Reshaping a minibinder against 3-hydroxylacyl-ACP dehydratase

The target is 3-hydroxylacyl-ACP dehydratase from Myxococcota: MSEAPPVDAGPPWPPVAELVPHEPPMLLIEAVLDWSPERARISATVRPGSPFVHEGRLEASYCLEYMAQAIAAARGLQVRLSGEPPSMGVLLGSRELRLEVESLAVGDALELVVERVYVEGKLGSYACETWRAGQRVASATINVMSASAEDLAGGEGAQSS

The starting minibinder is: NLYEFFLILQGMRKNLDELFEEASKEIEKEDPELREKLIKLLKIIVNLLKEFKKEYGDEYFSDKNLDPKIKKVIIDLFVKNLISYVDKYGF

This is the structural model for those sequences.
């Protein structure tokens, strides 16, 4: 971090498809609405084609995936702007998951807010919220592990002949 | 390529072998070629998580008393993200 650029985060931001590896139908988020190294706002809509929607409803616990993809987009933009080598995030788990509703409906417009609480080595910790129509419907602390392409190759490729 | 990131949720401090077993059951439903790639990726991810747990402890994993409903969600998300990764990158 030490010497972060001062005004690199203004719009227009890149499409989220360039920031995360997810593709439809697994790509749930839509656009970066606001971004800084510490905090991002990401839009999404509950779509009928989502693999997690059943009978027009999304169980609220699946907001975890929306918030996790928002973390991925925020980190992807940080990496792109800083010139750091790419890395992959593996979600370690969630803490203090709170759900204010049982489910969401197809067509609901969501705003994901993710804030970096702590990053050290391979560990990242984010305070995350899902908002709908000005009301918070979910929140969690989400912890992630960074993995490099080398990490993904090392356990398998290095051992085979 | 440059911005690779995928999501794997882990159900807790308990047993990474349990995650492996549950995810393997869901993976068995896929065709043989995809199944083989998914199992290879699953093994790599589980090993990385074990190394992380050894280095950082288990306090950053999910809460101790994870709701069984949330645990099912975590397995579902885990498997679907593995499939998405393999579909995109061919692993």

Every structure and binding effect described here comes from computation, and none has been measured.

With the starting design as the reference, what does Y3D + D76A do? Binder Tyr3 grazes target Pro86, while Asp76, in the third helix, hydrogen-bonds to target Tyr62 and rests against it.

Prediction: binding is reduced. Neither new residue keeps a steady contact. Alanine cannot supply the side-chain hydrogen bond, a plausible cost, though Asp3 may share the blame.

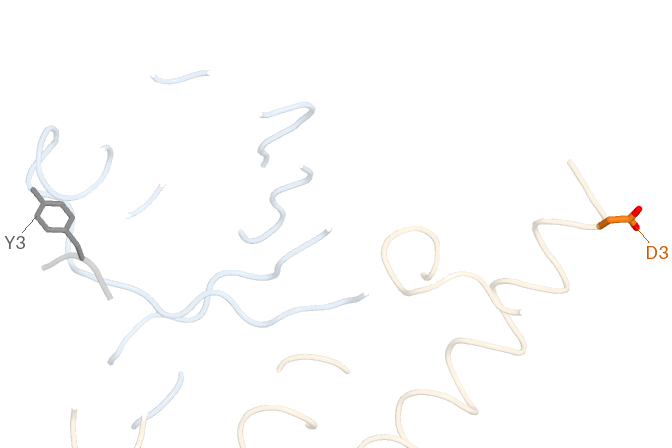
Y3D, with the old side chain in gray and the new in orange; target residues would be blue, but none is close enough to draw. Dashes in these pictures mark polar contacts in a single prediction; some don't hold up in repeat predictions, and the text doesn't count them.

How does Y3K + L48I fare? Tyr3 has only its light touch on target Pro86, and Leu48, in the second helix, lies against target Asp151.

Prediction: binding is essentially unchanged, so the reference stays. Lys3 finds no steady partner, while Ile48 meets target Met145, Asp151 and Leu152. Binder Asp63 loses its salt bridge to target Arg95, so gains and losses may cancel.

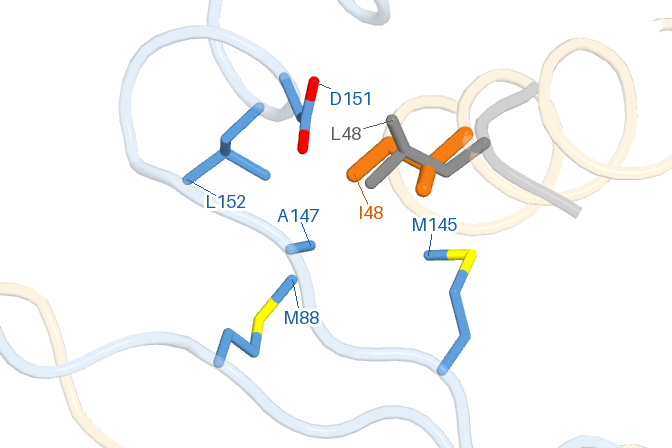
L48I beside target Met88, Met145, Ala147, Asp151 and Leu152.

What about I8Q + F52L? Binder Ile8 brushes target Leu91, and binder Phe52, in the second helix, sits against target Leu92, Lys122, Leu123 and Met145.

Prediction: the pair weakens binding. Gln8 hydrogen-bonds to the backbone of target Ser94, but Leu52 retains only Leu123 and Met145. The binder shifts, and its Tyr56 and Tyr60 lose hydrogen bonds to target Lys122 and Asn143. Leucine may be too small for this largely nonpolar patch, although the glutamine could also matter.

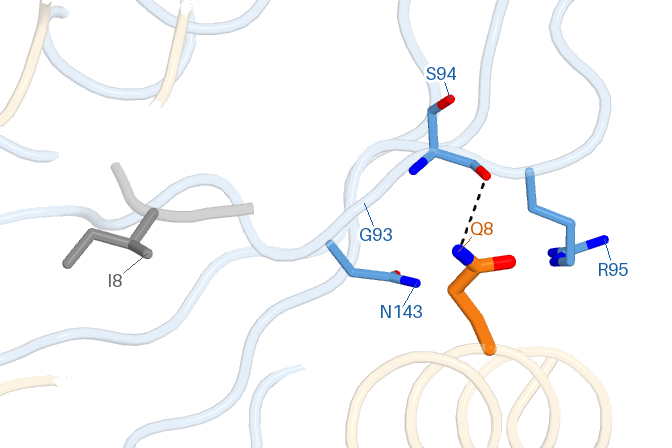
I8Q near target Gly93, Ser94, Arg95 and Asn143.

What happens with L41A + K80Y? Binder Leu41 skims target Leu152, and Lys80 lies along target Met26, Pro51 and Phe52 from the third helix.

Prediction: binding is sharply reduced. Ala41 loses touch, while Tyr80 keeps the lysine's partners and adds target Glu65. Binder Lys88 loses its hydrogen bond to target Pro21. The contacts hardly explain so large a drop; lost charge at 80 or a cavity within the binder at 41 might.

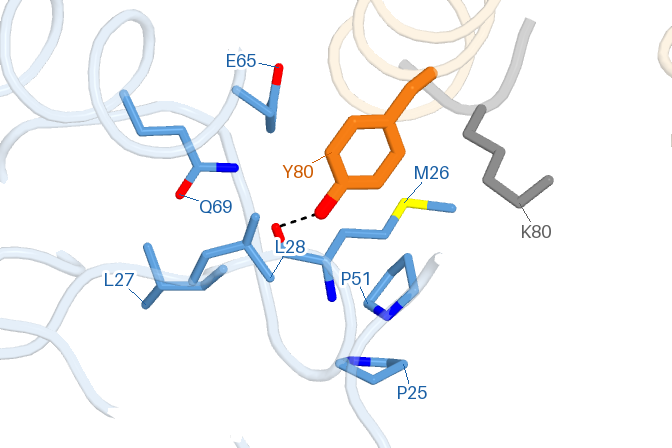
K80Y among target residues including Met26, Pro51 and Glu65.

Where does D63S + L77K lead? The loop residue Asp63 forms a salt bridge with target Arg95, and Leu77, in the third helix, nestles against target Phe52, Tyr62 and Glu65.

Prediction: this variant greatly weakens binding. Ser63 has no steady contact, Lys77 moves to target Met26, and binder Ile70, Val73 and Asp76 lose contacts too. A charged side chain probably fits poorly against the aromatic rings, loosening the helix. The salt bridge looks less important, having vanished earlier without a net penalty.

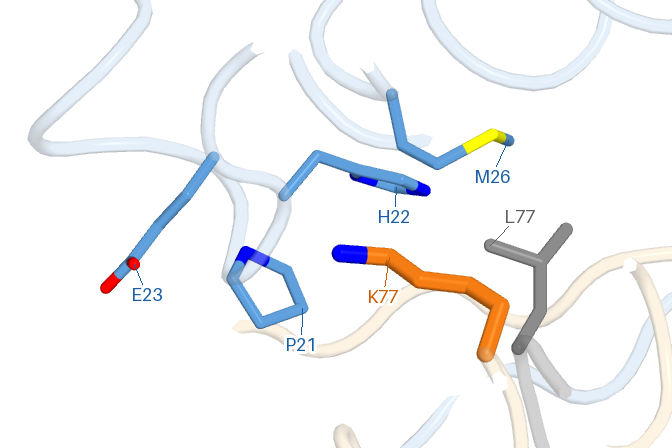
L77K near target Pro21, His22, Glu23 and Met26.

What comes of F5P + M12N? Both sit in binder loops, where Phe5 contacts target Pro21 and Met88, and Met12 has no steady partner.

Prediction: binding is improved, and this variant becomes the reference. Pro5 keeps Pro21, Asn12 just reaches target Ser94, and the Asp63 salt bridge disappears. These contacts do not explain the gain. Proline restricts the backbone and may help position the short strand that follows, but neither change is tested alone.

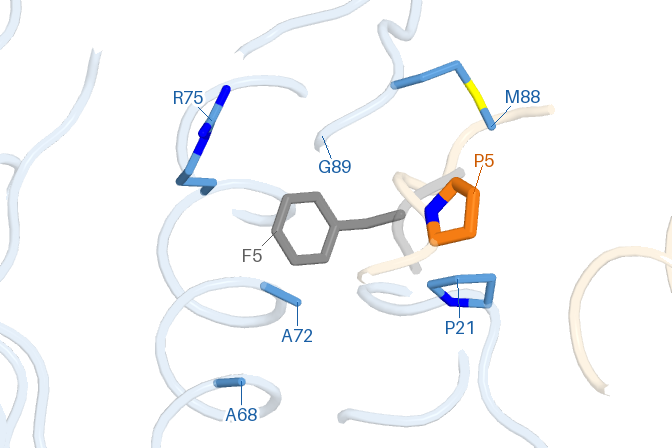
F5P with target Pro21, Ala68, Ala72, Arg75, Met88 and Gly89.

How does L9I + L48A compare with the new reference? Leu9, in the binder's strand, shares a backbone hydrogen bond with target Leu91, and Leu48 touches target Asp151.

Prediction: binding stays about the same, and the changes are not kept. Ile9 trades the hydrogen bond for contact with target Leu92, and Ala48 only grazes target Met145. Position 48 apparently needs little bulk.

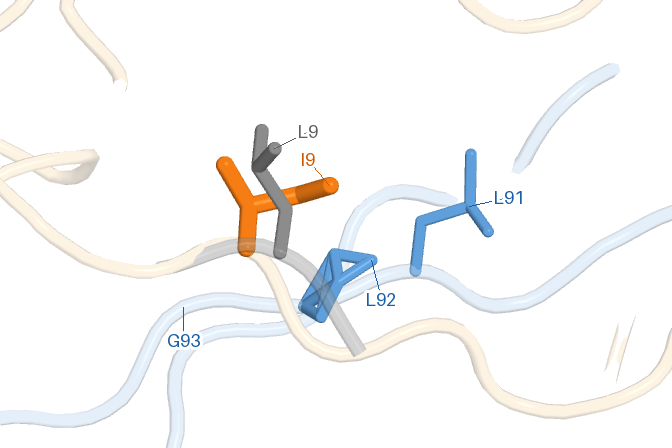
L9I alongside target Leu91, Leu92 and Gly93.

What is the effect of I8Q + G11L? In this reference, binder Ile8 rests on target Ala68 and Leu91, while Gly11, just past the strand, brushes target Leu92.

Prediction: the combination weakens binding. Neither replacement holds a contact, the binder moves, and Leu9 loses its backbone bond to target Leu91. Glutamine may suit this nonpolar spot poorly, or the loop may need glycine's flexibility.

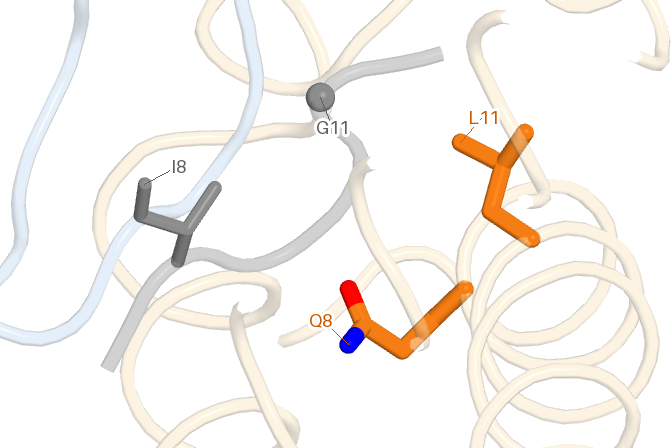
I8Q + G11L, with no target residue near enough to draw.

What does L2V + Y85P do? Binder Leu2 lightly touches target Pro86, and Tyr85, in the third helix, leans on target Met88 and Leu152.

Prediction: binding is reduced. Val2 keeps the faint contact, but Pro85 has no steady partner. Proline is the likelier cause, since it removes the aromatic ring and lacks the backbone NH that a helix uses for hydrogen bonding.

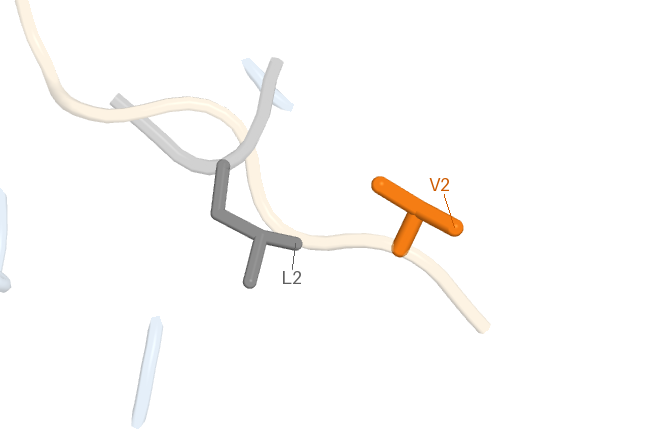
L2V, with no target residue close enough to appear.

And L9F + N12K? Binder Leu9 makes the backbone bond to target Leu91, and Asn12 sits at the edge of target Ser94.

Prediction: these changes weaken binding. Both positions lose contact as the binder shifts, and its Phe6 and Ile8 give up contacts as well. Since the variant with isoleucine at 9 held level, the ring's bulk may be the trouble, though Lys12 could contribute.

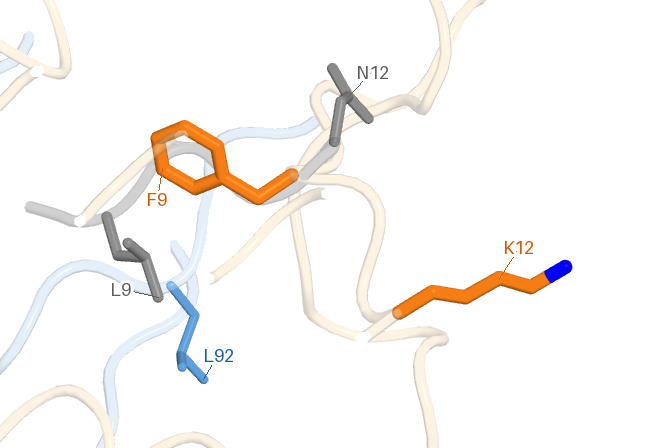
L9F + N12K, shown with target Leu92.

How does P5L + D76W turn out? Binder Pro5 touches target Pro21, and Asp76 hydrogen-bonds to target Tyr62.

Prediction: binding is reduced. Leu5 makes no steady contact, Trp76 settles against target Phe52 without the Tyr62 bond, and the binder repositions. Both variants that replace Asp76 fare worse, which suggests its hydrogen bond matters, but losing the proline is another possible cause here.

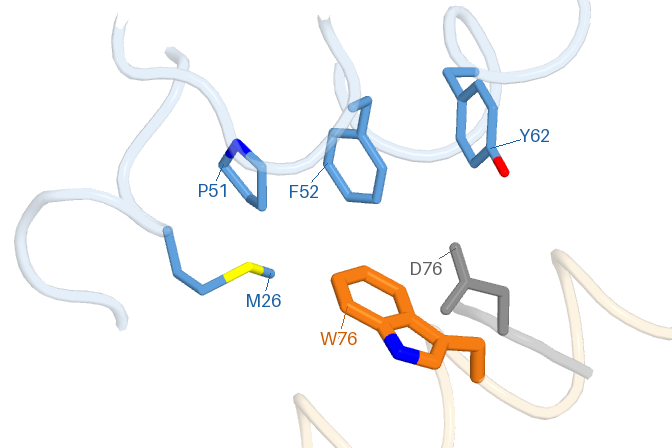
D76W near target Met26, Pro51, Phe52 and Tyr62.

What about E4L + I74A? Binder Glu4, in the opening loop, skims target Ser87, and Ile74, in the third helix, skims target Leu64.

Prediction: binding is effectively unchanged, and the reference stands. Leu4 reaches target Pro21, while Ala74 loses touch. Binder Ile8 gains a backbone bond to target Leu91, but it and Phe6 shed other contacts, so those losses alone need not be costly.

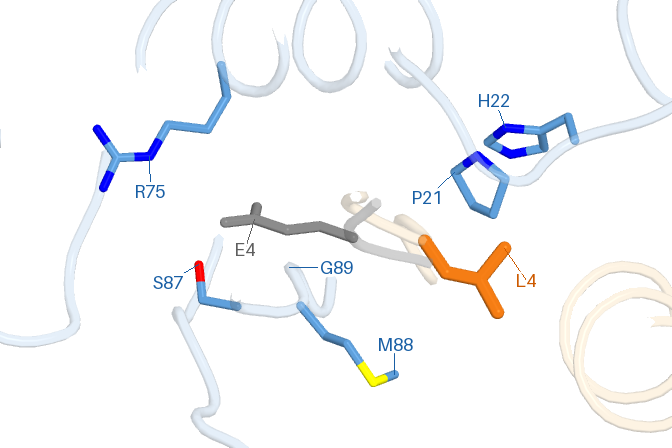
E4L with target Pro21, His22, Arg75, Ser87, Met88 and Gly89.

What happens with L48Y + L77Y? Binder Leu48 meets target Asp151, and Leu77 occupies the patch formed by target Phe52, Tyr62 and Glu65.

Prediction: binding is greatly reduced. Tyr48 contacts target Met145 and Ala147 and hydrogen-bonds to the Ser146 backbone. Tyr77, however, ends up at target Met26, and the shifted binder loses contacts at Ile70, Val73 and Asp76. This echoes Lys77 and suggests that the patch cannot take a large polar ring either.

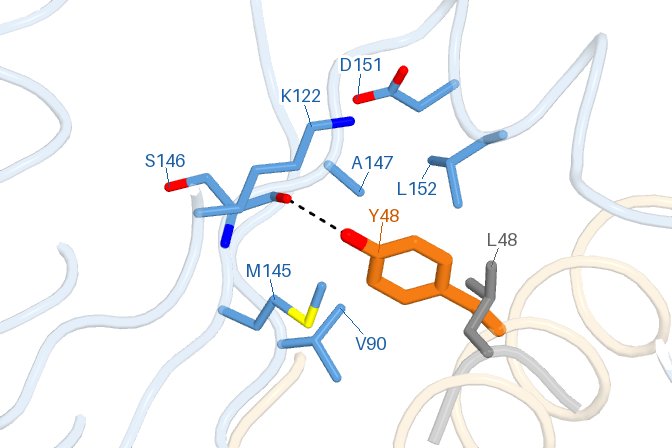
L48Y among target residues including Met145, Ser146 and Ala147.

How does Q10F + L77I fare? Gln10, in the binder's strand, has no steady contact, while Leu77 sits against target Phe52, Tyr62 and Glu65.

Prediction: the pair strengthens binding and becomes the reference. Phe10 lies against target Leu91, and Ile77 retains all the leucine's partners. Binder Asp76 gains contact with target Phe52 and Tyr62, and Ser84 with target Met26. Isoleucine keeps the size and nonpolar character of leucine, and its branching may seat the helix better, though Phe10 could also help.

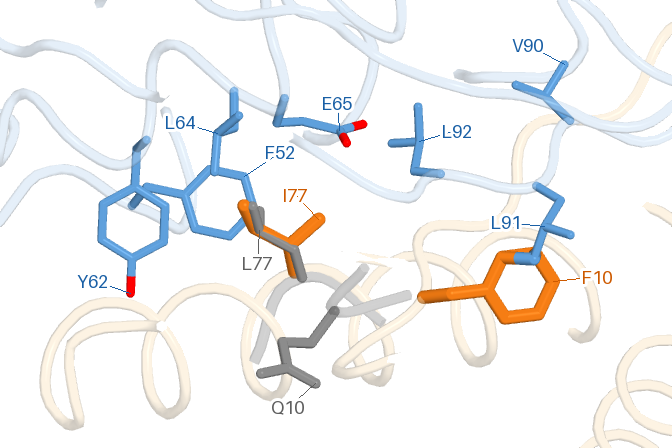
Q10F + L77I with target Phe52, Tyr62, Leu64, Glu65, Val90, Leu91 and Leu92.

What does L2F + L34N do to this reference? Binder Leu2 grazes target Pro86, and Leu34, in the second helix, has no steady target contact.

Prediction: binding is about the same, so neither change is adopted. Phe2 spreads across target Leu19, Val20 and Pro21, while Asn34 remains unengaged. Extra contact from a probably mobile chain end may be worth little.

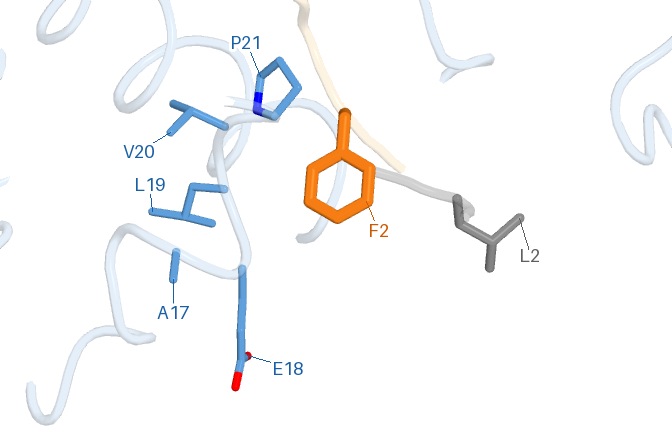
L2F beside target Ala17, Glu18, Leu19, Val20 and Pro21.

What comes of F20Y + D63E? Binder Phe20, in the first helix, has no steady target partner, and Asp63 now only brushes target Arg95.

Prediction: binding holds level, leaving the reference in place. Tyr20 stays out of contact. The longer Glu63 lies along Arg95 and hydrogen-bonds to the backbone of target Glu96, while binder Phe10 loses target Leu91, perhaps an even trade.

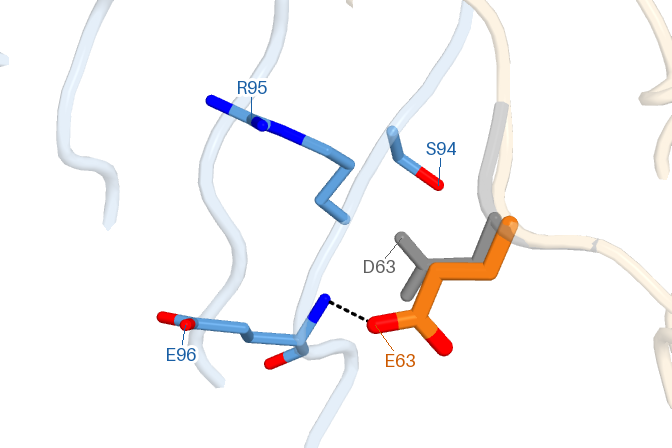
D63E next to target Ser94, Arg95 and Glu96.

How does L2F + F10S compare? Binder Leu2 has its light contact with target Pro86, and Phe10 rests on target Leu91.

Prediction: binding is essentially unchanged, and the reference is retained. Phe2 only grazes Pro86 this time, and Ser10 skims target Leu91 and Leu92. The ring at 10 seems dispensable, which points toward Ile77 as the source of the earlier gain without proving it.

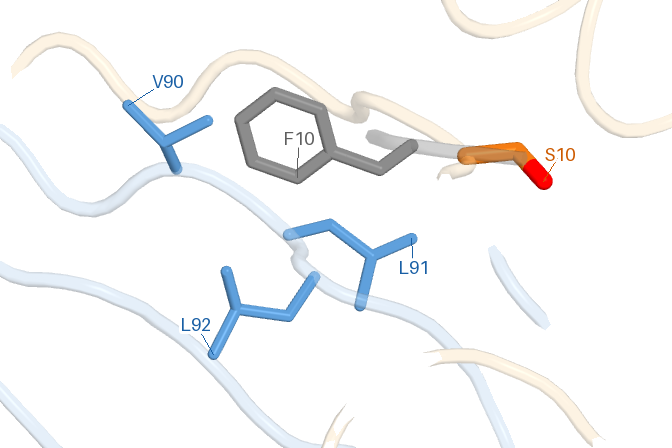
F10S alongside target Val90, Leu91 and Leu92.

The best design overall carries F5P + Q10F + M12N + L77I and is predicted to bind better than the start, with a confidently modelled interface: NLYEPFLILFGNRKNLDELFEEASKEIEKEDPELREKLIKLLKIIVNLLKEFKKEYGDEYFSDKNLDPKIKKVIIDIFVKNLISYVDKYGF

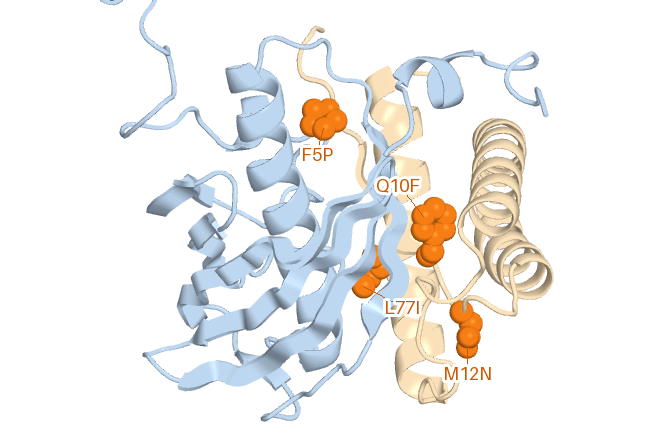
The final complex, with the target in pale blue, the binder in pale orange and side chains that differ from the start as orange spheres.

What does this target want from a binder? The predictions most clearly favor a medium-sized aliphatic residue at binder position 77, isoleucine or leucine, against target Phe52, Tyr62 and Glu65. Around it, they favor keeping Asp76 for its hydrogen bond to target Tyr62, and Lys80 along target Met26, Pro51 and Phe52. The same helix supplies Asn81, bonded to target His22 and Glu65, and Lys88, paired with target Glu23, though neither is varied here.

Elsewhere, the predictions favor an aromatic ring at binder position 52 against target Leu123 and Met145, with Tyr56 and Tyr60 holding hydrogen bonds nearby. Near the start of the chain they favor Pro5 beside target Pro21 and aliphatic residues at 8 and 9. Binder positions 2, 10 and 63 appear more forgiving, and 48 accepts isoleucine or alanine.

The changes to avoid are lysine or tyrosine at 77, the L41A + K80Y pair, proline at helical position 85 and, more tentatively, glutamine at 8 or phenylalanine at 9. Because every variant pairs changes, each single-position preference remains an inference.